The starting design was a nanobody modelled against a ferredoxin from Cellvibrionales, and it met the target with all three CDRs and part of its framework.

Target: MIFHQVIELTKLANNKASVANLNGNEILVGVTNKGYFAVENNCPHQNKPLCGGRIRHGHISCPVHGMRFNLETGSPVGQLTNKSIKVYDARVNGDWLEVGELDE

Starting design: QVQLVESGGGLVRTGGSLRLSCAASGSDASGFRMKWYRQAPGLQREWIATIFSDGSTKYASSVEGRFTGSRENEETVYLYLNNLEPEDTAVYYCEVRDNMFGVSYWGQGTQVTVSS

Predicted starting complex, target first:
């Protein structure tokens, strides 16, 4: 289990995504009433950035087509055939949000 | 503070089955994502399953098809271990992530021993 510091907690706002870097990859990080999250900054529909998407009820909307993804599981909402977004494991350590691979 | 208690371990023969449980308690122990890990003697801890807050699941390839996780309720998850092999012998741990503070809690583990 390897975690990396990606952003100070003071930079996070509730229901707002912040762009951070994890080993050269852009990710979105933040906090909701369902907890801290870390996801890839890519909507699988047309591979457009997910940043700028609206966060409501633990989901983020893709700014291009409004497709919603669960920030905990990465799953798309409903019975759509589109792919999930990658989800990372996010934890607090001191003043930092740390991010690692979910499946480790 | 969250407290985790694993249970359901024991000794079984190859091909046997067990059900493990992980129960979380405390003022903040509600609907958390829970993960199962195992650690065999002399090896590093291995992730084996995640049970998300909505009950959906994800598995390591080493156990997929044999192990099934499920969420009983906001505080309790199960891990069904089927078709057990001696290589599954390990201490099994659950981990939960606190929603409010992003902090992990671990149980003390439950021993699973699979005899040939």
């Amino acid at each position: 289990m390897i975690f990396h510091q990606v952003i100070e907690l003071t930079k996070l706002a509730n229901n707002k995504a912040s762009v951070a870097n994890l080993n050269g990859n852009e990710i979105l990080v933040g906090v909701t009433n369902k907890g801290y999250f870390a996801v890839e900054n890519n909507c699988p529909h047309q591979n457009k950035p997910l940043c700028g998407g609206r966060i409501r009820h633990g989901h983020i909307s893709c700014p291009v087509h409004g497709m919603r993804f669960n920030l905990e599981t990465g799953s798309p909402v409903g019975q759509l055939t589109n792919k999930s977004i990658k989800v990372y494991d996010a934890r607090v350590n001191g003043d930092w949000l740390e991010v690692g691979e979910l499946d480790e | 503070q969250v407290q985790l208690v694993e249970s359901g371990g024991g000794l079984v023969r190859t091909g046997g089955s067990l059900r493990l449980s992980c129960a979380a308690s405390g003022s903040d122990a509600s609907g958390f994502r829970m993960k199962w890990y195992r650690q065999a003697p002399g090896l590093q801890r291995e992730w084996i399953a995640t049970i998300f807050s909505d009950g959906s699941t994800k598995y390591a390839s080493s156990v997929e098809g044999r192990f099934t996780g499920s969420r009983e309720n906001e505080e309790t998850v199960y891990l069904y271990l089927n078709n057990l092999e001696p290589e599954d012998t390990a201490v099994y741990y659950c981990e939960v992530r606190d929603n409010m503070f992003g902090v992990s809690y671990w149980g003390q583990g439950t021993q699973v021993t699979v005899s040939s």

Numbering is sequential along each chain, not by an antibody scheme. All structures and binding outcomes here were computed, and none was measured.

The binder's R33 and K35 (CDR1) and R97 (CDR3) formed salt bridges with target D89. In CDR2, F52 and S53 met target E72, and K58 paired with target D103. Framework residues Y37, W47 and W106 together covered target M1, D103 and E104. Every swap was made in the binder, and each mutant was built from and compared with the running best.

## Mutant 1: R97D and M100F

In CDR3, R97 paired with target D89, hydrogen-bonded to the A90 backbone and lay against R91, while M100 grazed target Y36. The mutant was predicted to bind far worse, with no reliable pose, and was dropped. Placing an acid beside target D89 probably turned attraction into repulsion, although M100F may have contributed.

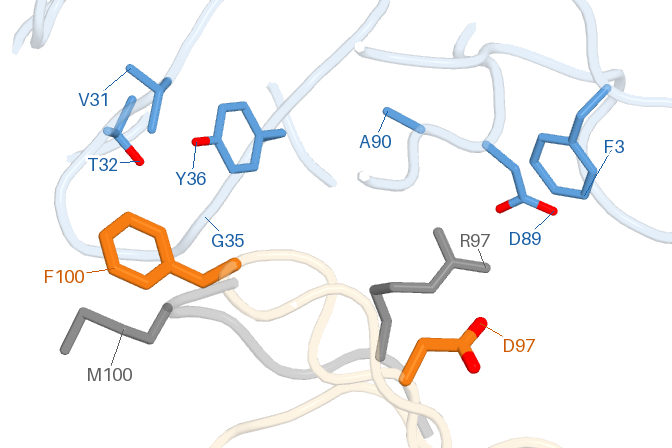
M100F and R97D near target Y36, D89 and A90, with old side chains gray, new ones orange and target residues blue. Throughout, dashed lines are the polar contacts of just the one model drawn; the text goes by what most predictions agree on, which may be fewer bonds.

## Mutant 2: K58R and M100L

K58 of CDR2 rested on target D103 and formed a salt bridge with it, and M100 had only its light contact with target Y36. Predicted affinity increased, making this the running best. R58 kept the salt bridge, and L100 skimmed target residues N33 to Y36. Binder N99 traded packing on target K34 for a backbone hydrogen bond with Y36. CDR3 may have settled more favorably, but neither swap could be credited alone.

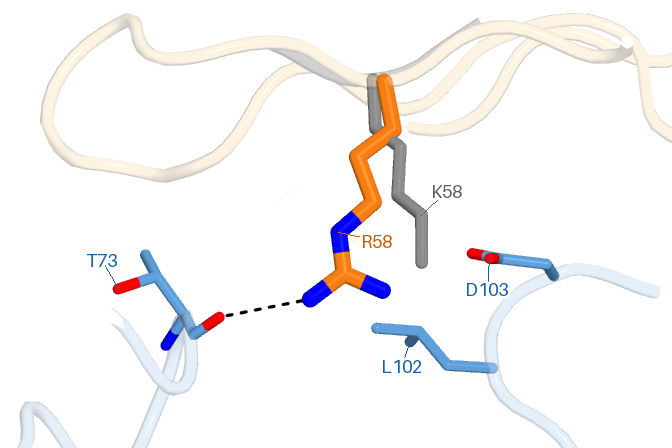
K58R beside target T73, L102 and D103.

## Mutant 3: S53I, R58Y and F101L

S53 hydrogen-bonded to target E72 through both backbone and side chain, R58 paired with target D103, and F101 in CDR3 brushed target Y36 and V92. The predicted effect was strongly negative, and the mutant was discarded. No dependable pose emerged, plausibly because CDR2 lost a hydroxyl and a positive charge that both faced acidic partners.

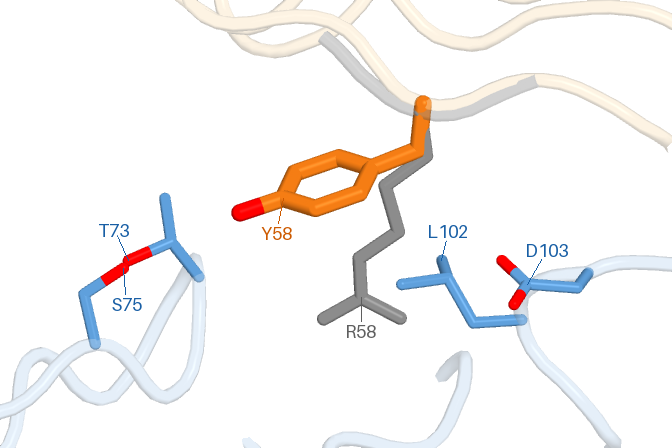
R58Y, overlaid on the earlier design's pose, near target T73, L102 and D103.

## Mutant 4: F52A, R58I and R97E

F52 lay across target E72, T73 and L102, while R58 and R97 paired with target D103 and D89, respectively. These swaps were predicted to destabilize the complex severely and were not kept. The binder could not be placed with confidence. Losing an aromatic surface, removing one charge and reversing another could each have been responsible.

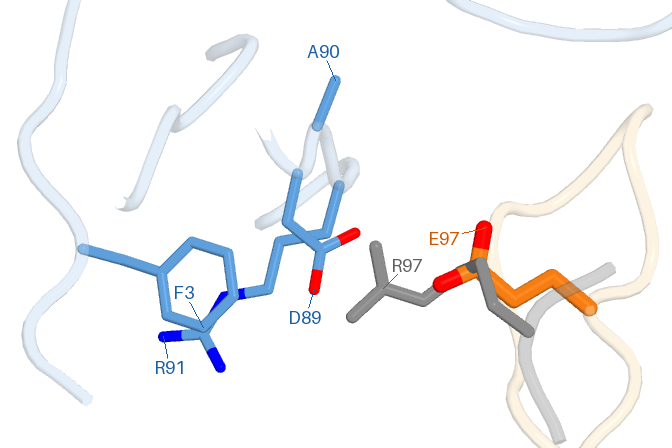
R97E among target F3, D89, A90 and R91.

## Mutant 5: S53T

S53 in CDR2 made backbone and side-chain hydrogen bonds to target E72. With threonine there, the binder was predicted to bind more tightly and became the running best. T53 retained both bonds and also packed against E72. The added methyl group probably supplied this contact while the hydroxyl continued to serve the carboxylate.

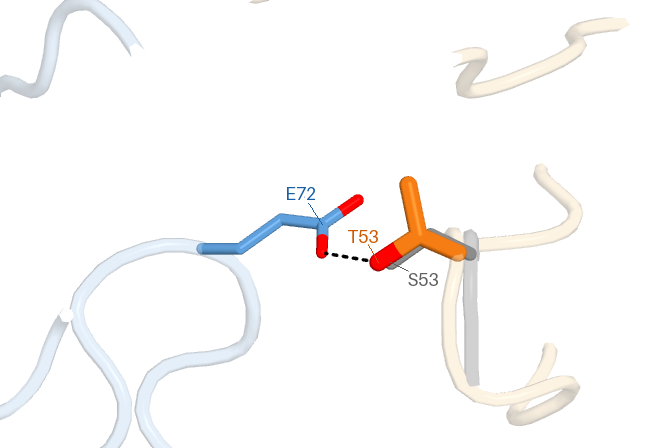
S53T next to target E72.

## Mutant 6: G102Y

G102 of CDR3 formed a backbone-to-backbone hydrogen bond with target V92. Predicted affinity decreased sharply, so glycine stayed. Y102 kept that bond, packed against target G35, Y36 and A90, and hydrogen-bonded to the Y36 backbone, but binder L100 lost its packing on target K34. The large ring may have shifted the loop, though the contacts alone did not explain so large a loss.

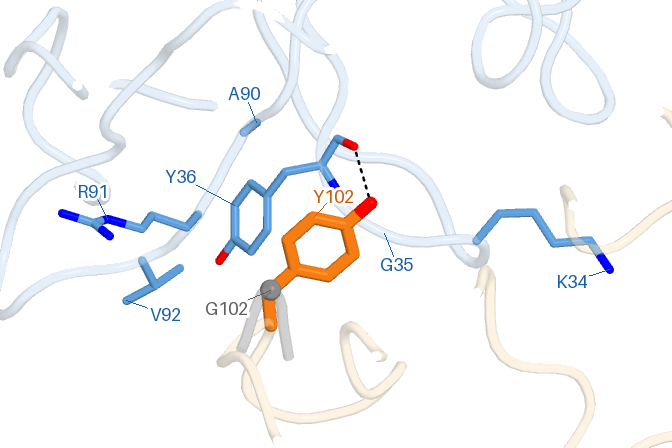
G102Y among target G35, Y36, A90, R91 and V92.

## Mutant 7: R58L

In the model of the running best, R58 now donated a hydrogen bond to the backbone of target T73. The leucine mutant was predicted to bind much more weakly, lacked a credible pose and was rejected. Leucine can neither donate that bond nor pair with nearby target D103, so this single swap suggested a need for a long, positively charged donor.

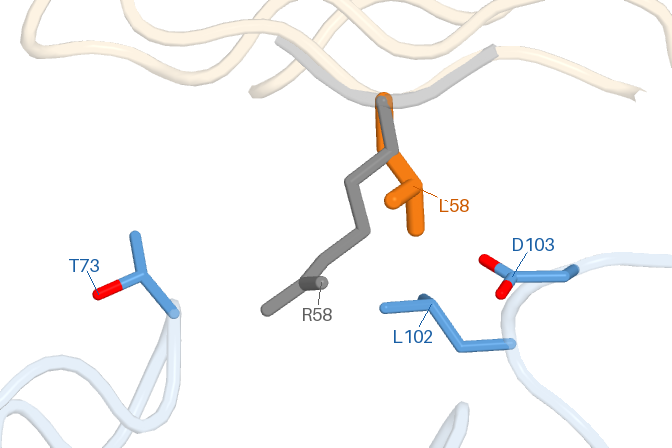
R58L, overlaid on the earlier design's pose, beside target T73, L102 and D103.

## Mutant 8: R97K and N99H

R97 engaged target D89, A90 and R91, while N99 in CDR3 lay loosely against target K34, G35, Y36 and E72. The pair had a large negative predicted effect and was set aside. K97 preserved the salt bridge and backbone bond but not the packing on target R91. H99 rested on target K34, which binder L100 no longer did, and binder E95 came close to target D89. That repulsion and the lost packing may have mattered, but the two swaps could not be separated.

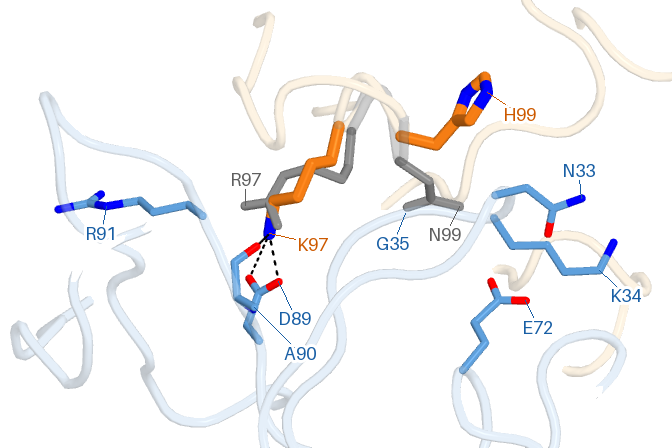
R97K and N99H near target K34, E72, D89, A90 and R91.

## Mutant 9: L100F and V103L

Within CDR3, L100 packed against target K34, and V103 made marginal contact with target V92. The mutant was predicted to bind much worse, leaving the running best unchanged. F100 only skimmed target N33 and Y36, and L103 had no persistent partner. The larger side chains seemed to fit less closely, although the lost contacts were modest for such a decline.

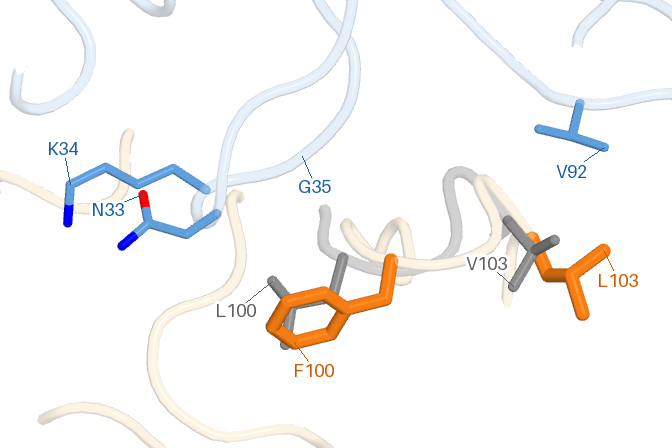
L100F and V103L near target N33, K34, G35 and V92.

## Mutant 10: F52R, L100T and F101V

F52 covered target E72, T73 and L102, L100 leaned on target K34, and F101 lightly met target Y36 and V92. Predicted affinity decreased steeply, no trustworthy pose was found, and the swaps were dropped. All three reduced hydrophobic surface. The loss of the well-packed F52 ring was a plausible cause, but it was not tested alone.

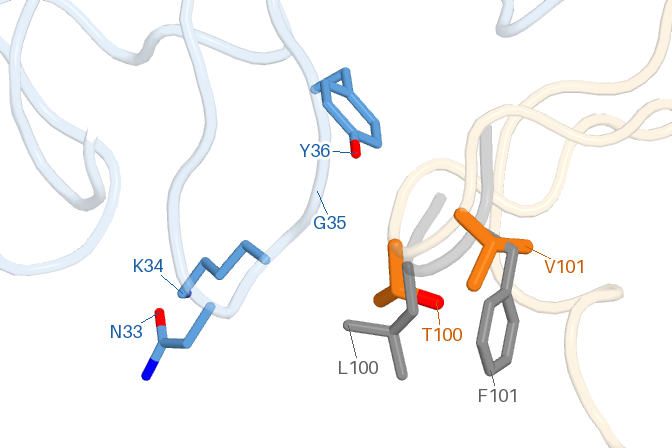
L100T and F101V beside target N33, K34, G35 and Y36.

## Mutant 11: N99R

N99 had only glancing contacts with target K34, G35, Y36 and E72. Predicted binding was essentially unchanged, and the swap was not adopted. R99 formed a salt bridge with target E72, packed against it, and hydrogen-bonded to the K34 and Y36 backbones. Meanwhile, binder R58 exchanged its bond to target T73 for packing on L102. The cost of ordering and desolvating a flexible arginine may have offset the new contacts.

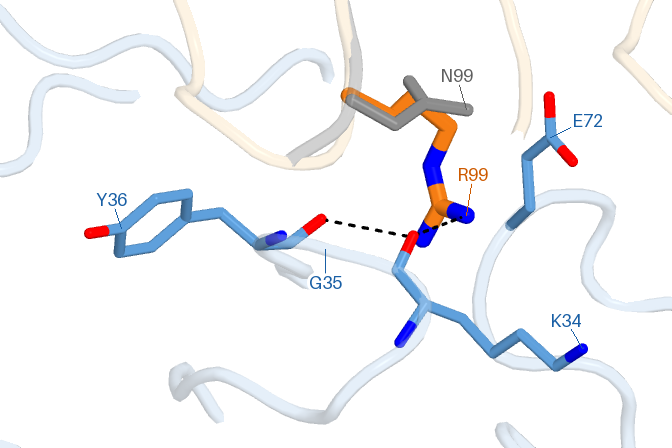
N99R among target K34, G35, Y36 and E72.

## Mutant 12: R33Q, T53L and R97K

R33 and R97 both formed salt bridges with target D89, and T53 bonded to and packed against target E72. The combination was predicted to destabilize the complex greatly and was discarded. It yielded no reliable pose, perhaps because it weakened the basic cluster around D89 while removing the hydroxyl that faced E72.

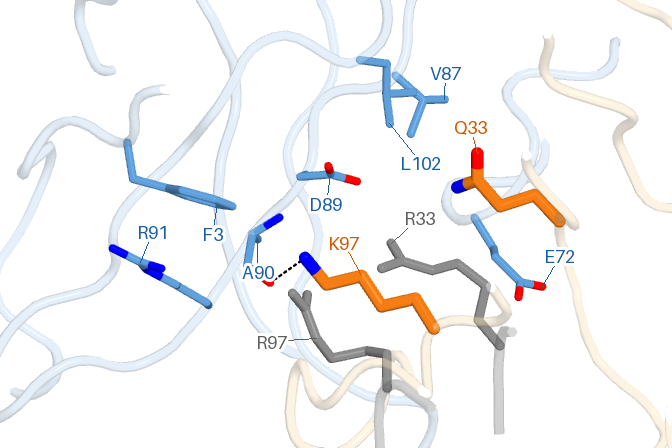
R97K and R33Q near target E72, D89, A90 and R91.

## Mutant 13: D54Q and R97M

D54 in CDR2 grazed target N70 and T73, whereas R97 held target D89, A90 and R91. This mutant was predicted to bind far more weakly and was not retained. Its placement on the target was uncertain. Methionine is long but uncharged, so the lost salt bridge seemed the likelier cause, though D54 might also have supported its own loop.

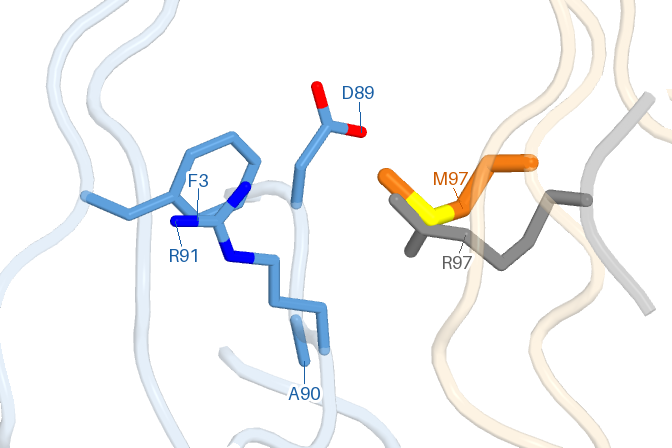
R97M beside target F3, D89, A90 and R91.

## Mutant 14: G31F, N99L and F101Y

G31 in CDR1 had no stable target contact. N99 sat loosely by target K34, G35, Y36 and E72, and F101 brushed target Y36 and V92. The predicted effect was positive, and all three swaps entered the running best.

F31 packed against target K34, while L99 packed against target E72 and made a backbone hydrogen bond with Y36. Y101 remained peripheral. Binder R58 lost its bond to target T73, and L100 its packing on K34. Covering the aliphatic stems of K34 and E72 may have outweighed those losses, but no swap was isolated.

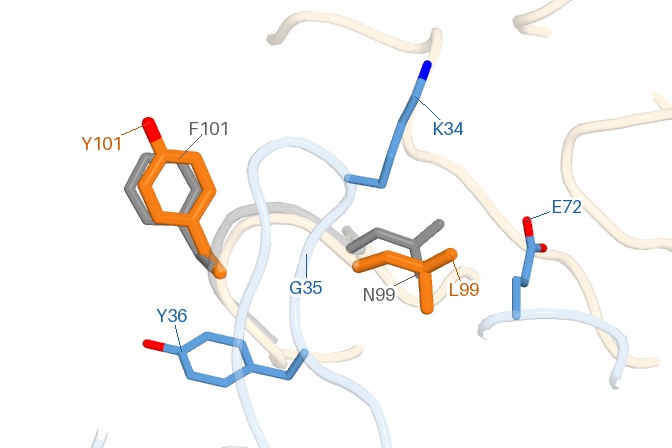
N99L and F101Y near target K34, G35, Y36 and E72.

## Mutant 15: G102A

G102 contacted target V92 through a hydrogen bond between the backbones. Alanine left predicted affinity about the same, so glycine was retained. A102 kept the bond and added packing against target Y36, R91 and V92. The site apparently had room for a methyl group, unlike the earlier tyrosine, but gained nothing from it.

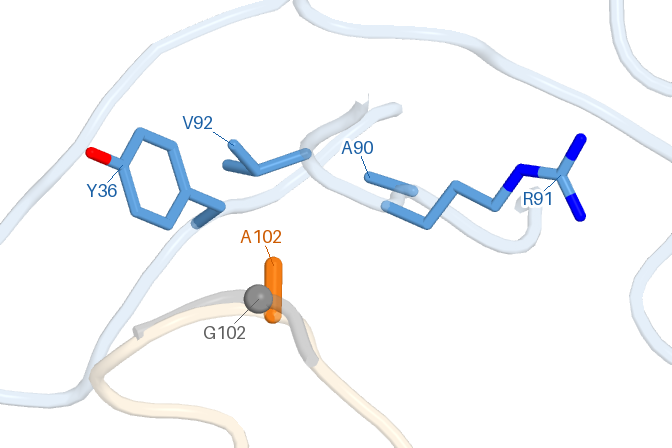
G102A among target Y36, A90, R91 and V92.

## Mutant 16: F31I, T53N and G102S

F31 rested on target K34, T53 bonded to and packed against target E72, and G102 paired with the backbone of target V92. The mutant was predicted to bind far worse and was rejected. I31 merely brushed target N33 and K34, and N53 kept only the backbone bond to E72. S102 packed against target Y36, R91 and V92 and bonded to the V92 backbone, but the backbone-to-backbone bonds at binder positions 99 and 102 were gone. Loosening across all three CDRs probably accounted for the decline.

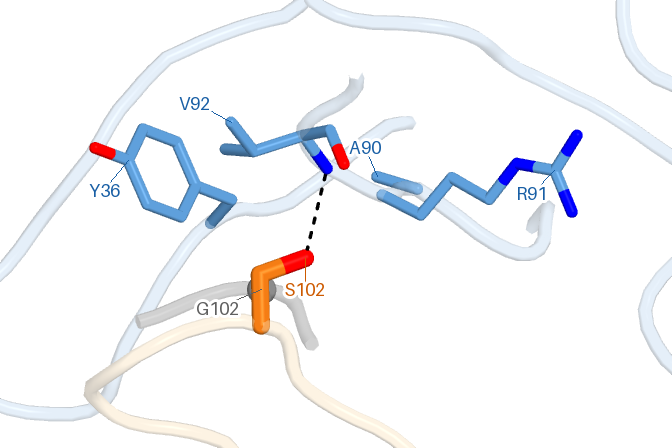
G102S beside target Y36, A90, R91 and V92.

## Mutant 17: T53V and G102D

T53 offered target E72 a hydroxyl, a backbone bond and packing, while G102 bonded to target V92. Predicted affinity decreased greatly, no convincing pose remained, and the swaps were dropped. Valine mimics threonine's shape without its hydroxyl, and aspartate brought a charge into a confined site. Either could have been responsible.

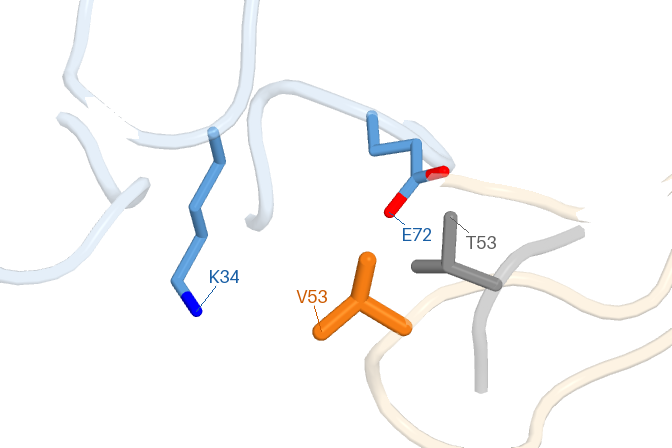
T53V near target K34 and E72.

## What this target wants from a binder

The overall best was mutant 14, which carried G31F, S53T, K58R, N99L, M100L and F101Y. It had a confident modelled interface, with R58 paired to target D103, and was predicted to bind far more tightly than the start.

Final design: QVQLVESGGGLVRTGGSLRLSCAASGSDASFFRMKWYRQAPGLQREWIATIFTDGSTRYASSVEGRFTGSRENEETVYLYLNNLEPEDTAVYYCEVRDLLYGVSYWGQGTQVTVSS

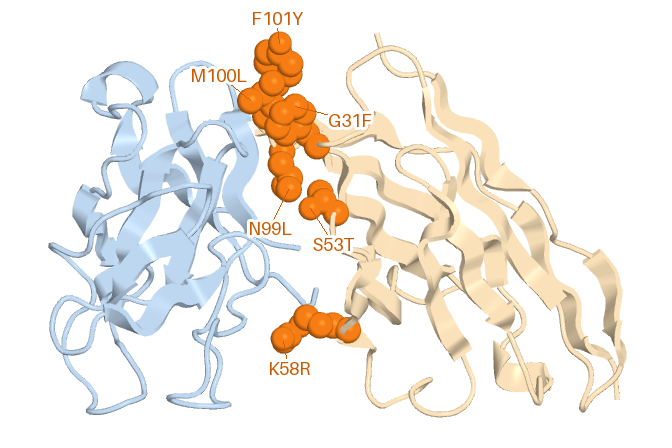
The whole final complex, with the target pale blue, the binder pale orange and side chains that differ from the start as orange spheres.

The predictions favored positive charge facing the target's acids: binder R33, K35 and R97 around target D89, and R58 near target D103. Every mutant that replaced R97 fared much worse, even with lysine, although each carried other swaps. At target E72, the predictions favored threonine at binder position 53, combining a hydroxyl with compact packing, beside the aromatic F52.

Hydrophobic side chains at binder positions 31 and 99, covering target K34 and E72, were favored as part of a combined change. Position 102 suited glycine or alanine, preserving the backbone bond to target V92. Framework Y37, W47 and W106 covered the target's chain ends but were never varied.

The predictions argued against acids near target D89, losing the charge at binder position 58 or the hydroxyl at 53, and bulk at 102. Extra contacts alone, as N99R and G102Y showed, did not ensure tighter predicted binding.